Target, an ABM domain-containing protein from Actinomycetes: MSYVLRAEWTIGEGHTDTVLKALAELGPLSRREPGNKIYQPYQAPDRPDVIHIFEVYEDESAFQAHIDSDHYQRLVIGTVAPLLVDRQRAVFHTLDL

Starting antibody Fv: VH: QVQLVESGGGSVQPGRSLRLSCEASGFDFSDYAMHWVRQPPGKGLEWVSSISPDGDVIAYADSVKGRFTISRDNARNSLYLQMNSLRLEDTAFYYCAKEGDEYLYGGMVLDYWGQGTLVTVSS VL: QSVLTQPPSASGTPGQRVTISCSGSSSNVGETYVYWYQQLPGTAPKLLIYRNNERASGVPDRFSGSRSGTSASLAISGLRSEDEADYYCAAADFDKLIPAVFGTGTKVTVL

Modelled complex:
Amino acid sequence: MSYVLRAEWTIGEGHTDTVLKALAELGPLSRREPGNKIYQPYQAPDRPDVIHIFEVYEDESAFQAHIDSDHYQRLVIGTVAPLLVDRQRAVFHTLDL
Amino acid sequence: QVQLVESGGGSVQPGRSLRLSCEASGFDFSDYAMHWVRQPPGKGLEWVSSISPDGDVIAYADSVKGRFTISRDNARNSLYLQMNSLRLEDTAFYYCAKEGDEYLYGGMVLDYWGQGTLVTVSS
Amino acid sequence: QSVLTQPPSASGTPGQRVTISCSGSSSNVGETYVYWYQQLPGTAPKLLIYRNNERASGVPDRFSGSRSGTSASLAISGLRSEDEADYYCAAADFDKLIPAVFGTGTKVTVL
Repeated sequence: MSYVLRAEWTIGEGHTDTVLKALAELGPLSRREPGNKIYQPYQAPDRPDVIHIFEVYEDESAFQAHIDSDHYQRLVIGTVAPLLVDRQRAVFHTLDL
Repeated sequence: QVQLVESGGGSVQPGRSLRLSCEASGFDFSDYAMHWVRQPPGKGLEWVSSISPDGDVIAYADSVKGRFTISRDNARNSLYLQMNSLRLEDTAFYYCAKEGDEYLYGGMVLDYWGQGTLVTVSS
Repeated sequence: QSVLTQPPSASGTPGQRVTISCSGSSSNVGETYVYWYQQLPGTAPKLLIYRNNERASGVPDRFSGSRSGTSASLAISGLRSEDEADYYCAAADFDKLIPAVFGTGTKVTVL
């Protein structure tokens, strides 16, 4: 069973490029975490101001290590969060089928 | 060298308005998000509002939404808080605060604060 | 609105160690760095600790911070009369997009 996160960030007007730049740094760092399986931002072509992130971790403790990391704190909390007007996160588990 | 100087406080009756100002110096004002934080006399700190460096992303505490308006003038290095429909519970010292550099602090922090300006709302 | 819980007071004699707890939630203390502010009587708050346990410039090494789970702690070792102040923890809340959720504050008295 893997731990799945789906995040949704709604970006304030004029800040999409700044958030994408932060994600360009955050993505590779997150994928290098020992417990990360997937870290994939995506967006709809007609809503570039809304970023979705599909994340898969080995378990909940691997996700906790991600949020405790320097790159999460600096880039997500320090850079991205002040530029958001809305934010959603949902937790899922993989089905072993 | 960073300085933040608040002004515009005073005593008013409930339902009236005040406009607070904060003059900034010693840093590149337009590069940093700015905040208002309040403190009722003898009580704790409460975050009130924030505004992004360019002014486009604004947030308010639920207790002030619809009554207070934050704004900034980057050409004048000034931050403002328009406070309408003031209530007794808005009585507090109001501090202007600078958001810190995330490379230095690793996340969000208010690294420099002004001296505060007192707003008293009383009948 | 949201608030982090601290004891209302703490006291010690000069040279003693005083600790101040800070209790939050998974969306604030559990997810973001904890900061500590010192507020001397009649003055504005001043940054004391950042990144859970790093001292701001000019802060003596007798101040230390820690975080575990949804709780944080500030310790003052070798207590001095100039440490008499109010102390506030703070963290962002990423679920609510609140940049600074403050603790209830702790008044430290040097006896």

All structures here were predicted, and every gain or loss in binding was a model's assessment of them, not a measurement. Numbering is sequential along each chain, with antibody residues marked VH or VL and target residues unmarked.

## Candidate 1

VH D56→S with VL F94→E underperformed the starting design in silico. VL F94 had rested against V76, I77, A81, L84 and R87, whereas VH D56 had only grazed E13 and H15. The altered Fv could not be placed reliably on the target. Putting a charge into a mostly hydrophobic patch was the likelier problem, though the changes were not separated. The starting design remained the running best.

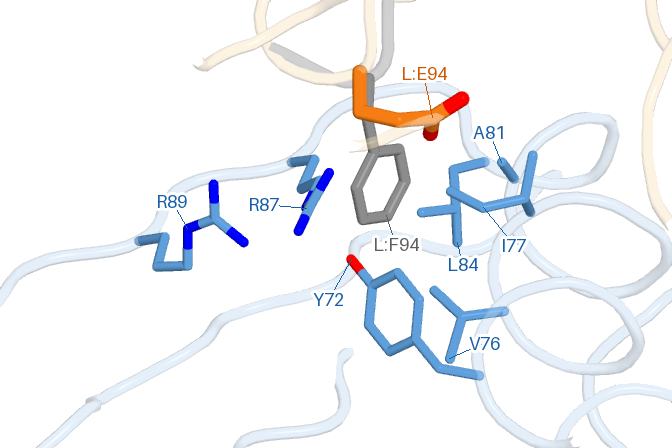
VL F94→E beside V76, I77, A81, L84 and R87, with the old side chain gray, the new one orange and target residues blue. Dashes in these pictures mark polar contacts in a single prediction; a bond that most other predictions lack is treated as absent in the text.

## Candidate 2

With VL Y33→W and VL A92→S, computed binding went up. In CDR-L1, the tyrosine had packed against Q73 and made a backbone hydrogen bond to it. Tryptophan kept both interactions, reached S69 and D70, and hydrogen-bonded to the D68 backbone, a role suited to its indole NH. VL residue 92 only brushed I77 in either form, so the larger ring probably mattered more. Although VH E102 lost its packing with G78, and VL E31 with I67, both changes entered the running best.

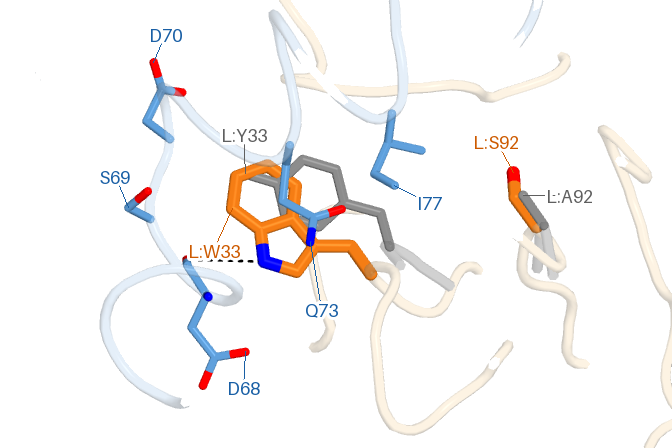
VL Y33→W and VL A92→S with D68, S69, D70, Q73 and I77.

## Candidate 3

Pairing VH E102→L with VL G30→P was predicted to be deleterious. The CDR-H3 glutamate had lain against R74 and hydrogen-bonded to T79, while leucine touched only G78. Proline lost the glycine's marginal contact with Q64 and I67, and VL L97 gained packing with R87. Either the missing contacts or a stiffened CDR-L1 could have been responsible. The pair was dropped.

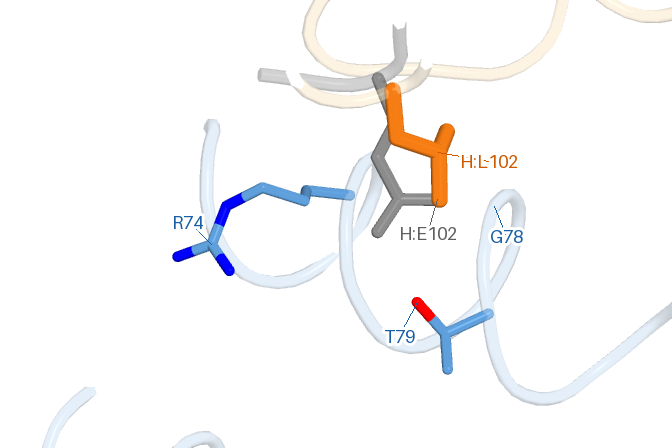
VH E102→L near R74, G78 and T79.

## Candidate 4

VL E31→N plus VL D95→F was expected to hurt binding. VL E31 had formed salt bridges with R87 and R89, and VL D95 with R87. Asparagine kept the hydrogen bonds to Y72 and Q73, bonded to R89 and packed against I67 instead of Y72. Phenylalanine lay against both arginines, and VH E102 regained G78. These neutral contacts apparently did not replace charge pairing with the target's basic strand, and neither change was kept.

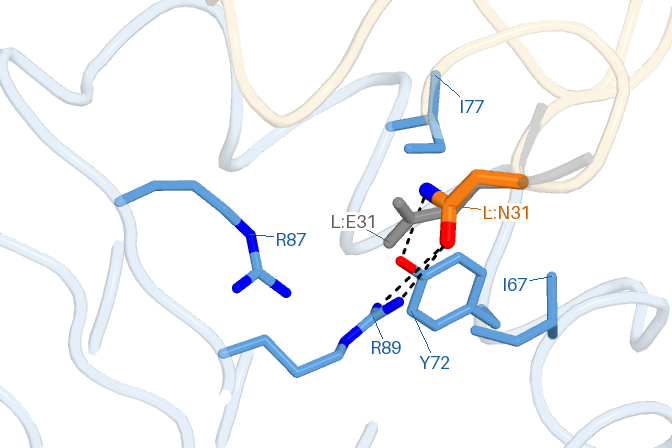
VL E31→N among I67, Y72, R87 and R89.

## Candidate 5

VH M108→Q sent computed binding up sharply. Methionine had made no consistent contact from this CDR-H3 position. Glutamine hydrogen-bonded to the I77 backbone and packed against P82. The two side chains have similar reach, so the gain plausibly came from offering an amide to an accessible backbone group on the target helix. This became the running best.

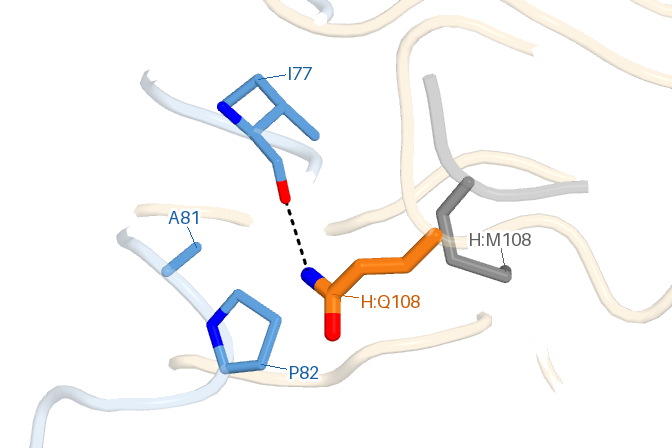
VH M108→Q next to I77, A81 and P82.

## Candidate 6

The candidate carrying VH D56→E and VL T32→K was expected to be a much weaker binder. VL T32 had packed against I77, while VH D56 had sat at the fringe near E13 and H15. No dependable model of the new complex emerged. A long, charged lysine may have fitted poorly against I77, but this remained an inference. Both changes were discarded.

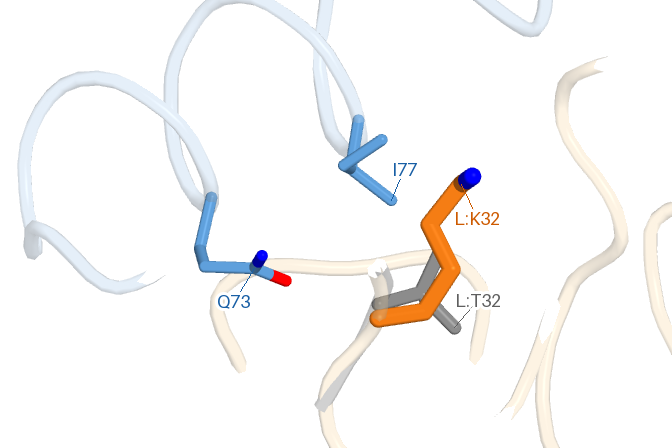
VL T32→K with Q73 and I77.

## Candidate 7

Together, VH G106→S and VH Q108→I were predicted to be neutral. Serine preserved the main-chain hydrogen bond with R74, added a hydrogen bond to D70 and packed against Q73 and R74. VL W33 also picked up contact with S69. Isoleucine, however, gave up the bond to the I77 backbone and merely skimmed I77, G78 and P82. A gain at one position may have cancelled a loss at the other. The running best stood.

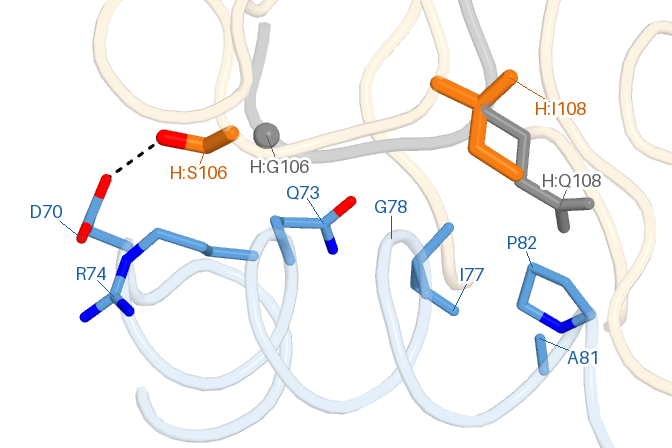
VH G106→S and VH Q108→I alongside D70, Q73, R74, I77 and P82.

## Candidate 8

VH E102→L combined with VH V109→T outperformed the running best in silico. Leucine packed against R74 and G78, as glutamate had, but without the hydrogen bond to T79. VH residue 109 had no stable target contact before or after. The loop's main-chain bonding shifted, with a bond between VH G107 and Q73 replacing that between VH G106 and R74. Elsewhere, VH V57 left H15.

The side-chain contacts did not explain the gain, though a resettling of CDR-H3 might have. Leucine had also appeared in the unsuccessful candidate 3, so it could not be credited alone. Both changes were carried forward.

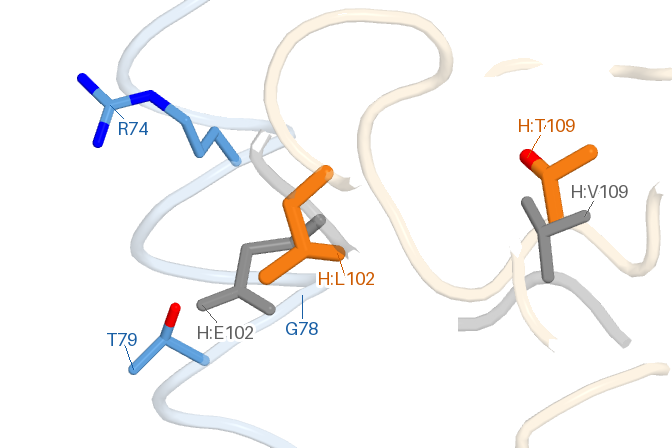
VH E102→L and VH V109→T with R74, G78 and T79.

## Candidate 9

Computed binding fell steeply with VL W33→Y and VL L97→Q. Reverting to tyrosine preserved the Q73 interactions but surrendered those with D68 and D70. In CDR-L3, glutamine traded leucine's packing along L84, V85 and D86 for hydrogen bonds to the backbones of A81 and L84. The bonds from VH G107 to Q73 and VH Q108 to I77 also disappeared. The new polar contacts seemed poor compensation for losses spread over several loops, and the pair was rejected.

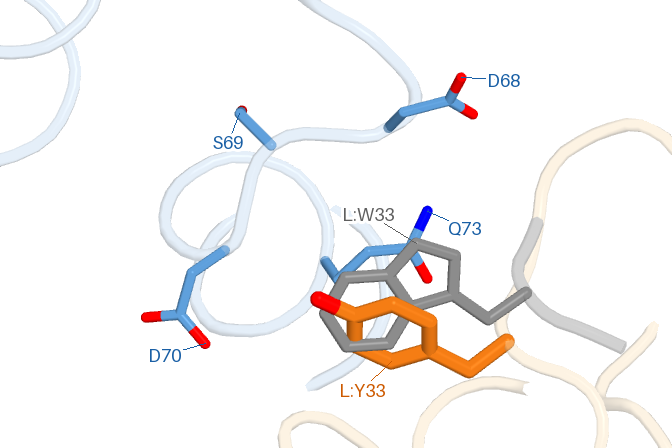
VL W33→Y beside D68, S69, D70 and Q73.

## Candidate 10

On its own, VL E31→N was predicted to be strongly deleterious. Asparagine hydrogen-bonded to Y72, Q73 and R89, but lacked glutamate's salt bridges with R87 and R89 and its packing against I67 and Y72. This isolated a change from candidate 4, albeit on a newer background, and suggested that the site needed negative charge, length or both. Glutamate stayed.

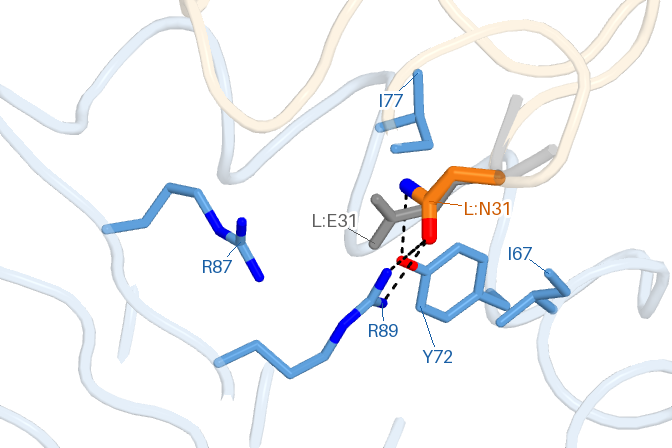
VL E31→N shown with I67, Y72, I77, R87 and R89.

## Candidate 11

VL F94→I with VL L97→S underperformed by a wide margin in silico. Phenylalanine had spanned W9, V76, I77, A81, L84 and R87, of which isoleucine reached only I77, A81 and R87. Serine retained none of leucine's packing along L84 to D86. Shrinking both CDR-L3 side chains probably left nonpolar surface uncovered, though each one's share was unresolved. Neither was adopted.

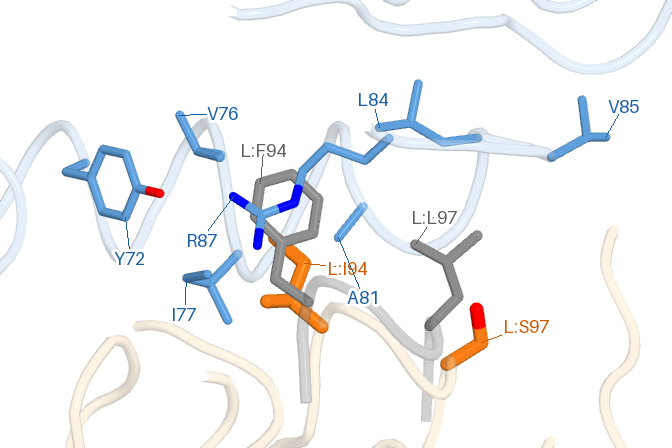
VL F94→I and VL L97→S near V76, I77, A81, L84, V85 and R87.

## Candidate 12

VH Y103→R left computed binding essentially unchanged. Tyrosine had packed against R74 and hydrogen-bonded to it. Arginine made only glancing contact with D70 and R74, and VH L102 lost its own R74 packing. That these losses were tolerated suggested the contacts contributed little. The running best kept tyrosine.

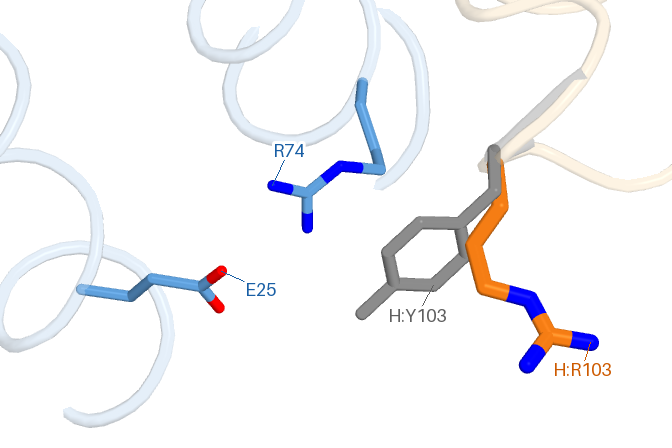
VH Y103→R with E25 and R74.

## Candidate 13

VH Y103→F performed on a par with the running best in silico. The ring still lay against R74, but the hydrogen bond went with the hydroxyl, while VH V57 regained H15. As in candidate 12, the bond to R74 appeared dispensable. The change was not retained.

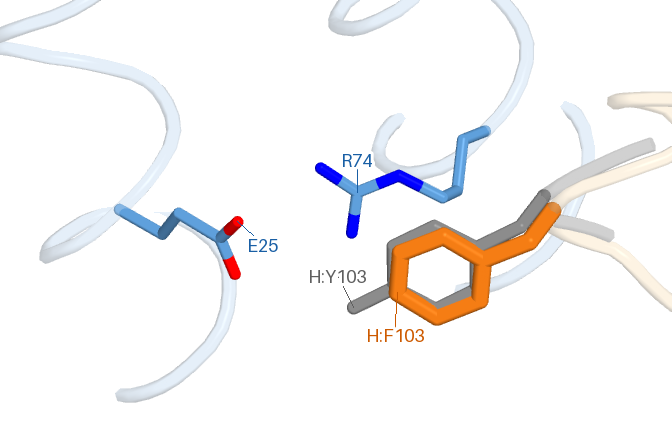
VH Y103→F near E25 and R74.

## Candidate 14

VL G30→R and VL E31→Y were jointly expected to hurt binding severely. Where glycine had scarcely reached the target, arginine formed a salt bridge with E60 and hydrogen bonds to Q64. Tyrosine packed against F63, I67 and R89 and bonded to Q73 and R89, but lost glutamate's salt bridges and its Y72 interactions.

Elsewhere, VL D95 gained a salt bridge with R89 and VL L97 touched R87, while VH L102 lost packing with R74, VL W33 lost packing with D68, and VH Q108 lost its I77 bond. The outcome fitted a need for VL E31, without clearing the arginine. Both changes were dropped.

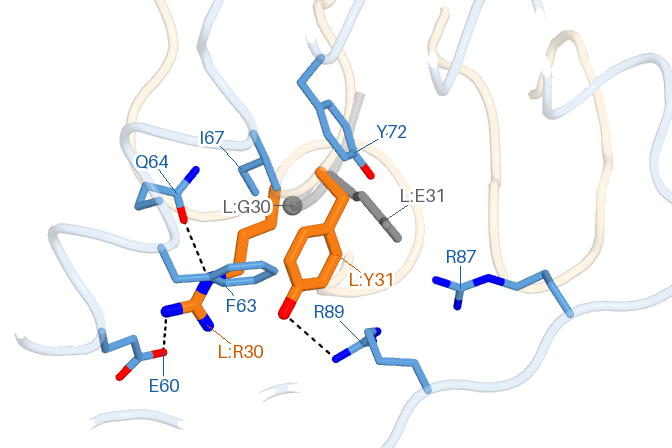
VL G30→R and VL E31→Y among E60, F63, Q64, I67, Y72, R87 and R89.

## Candidate 15

With VL G30→A and VL S92→G, computed binding went down. Alanine gained a backbone hydrogen bond to Q64, which glycine had only brushed. VL residue 92 lost its faint contact with I77, and the bond from VH Q108 to the I77 backbone vanished. Moving glycines alters loop flexibility, so an indirect effect was plausible, but the local contacts did not settle it. The running best was unchanged.

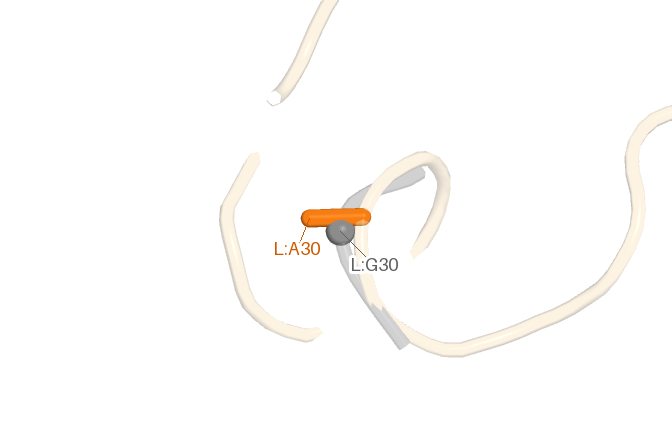
VL G30→A, with no target residue near enough to be drawn.

## Overall best

Candidate 8 was the best design and was expected to be a much stronger binder than the start. It carried VH E102→L, VH M108→Q, VH V109→T, VL Y33→W and VL A92→S, and its interface was predicted with confidence.

Final sequence: VH: QVQLVESGGGSVQPGRSLRLSCEASGFDFSDYAMHWVRQPPGKGLEWVSSISPDGDVIAYADSVKGRFTISRDNARNSLYLQMNSLRLEDTAFYYCAKEGDLYLYGGQTLDYWGQGTLVTVSS VL: QSVLTQPPSASGTPGQRVTISCSGSSSNVGETWVYWYQQLPGTAPKLLIYRNNERASGVPDRFSGSRSGTSASLAISGLRSEDEADYYCAASDFDKLIPAVFGTGTKVTVL

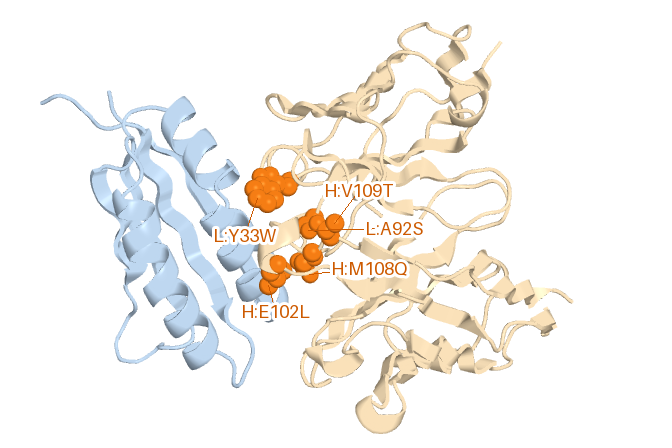
The final complex, with the target pale blue, the Fv pale orange and side chains that differ from the start as orange spheres.

## What the predictions favored

The predictions favored a light chain matched to the target's charged and nonpolar patches. Acidic VL E31 and VL D95 faced R87 and R89, with the glutamate supported by a single-change comparison. Bulky hydrophobic side chains were preferred in CDR-L3, with VL F94 on the patch around I77 and L84 and VL L97 along L84 to D86. VL W33 linked D68, D70 and Q73. These three positions were only changed in paired substitutions. VL R51 and VL R67 formed salt bridges with D70 and D68, respectively, but were never varied.

On the heavy chain, the clearest predicted gain came from VH Q108, an amide within reach of the I77 backbone. VH L102 and VH T109 were favored together, while VH position 103 tolerated phenylalanine or arginine.

The predictions argued against replacing VL E31 or shrinking the CDR-L3 hydrophobic residues. More tentatively, they disfavored charge at VL 32 or VL 94 and any replacement of VL G30. Added hydrogen bonds did not raise computed binding when they came at the cost of the light chain's salt bridges or hydrophobic coverage.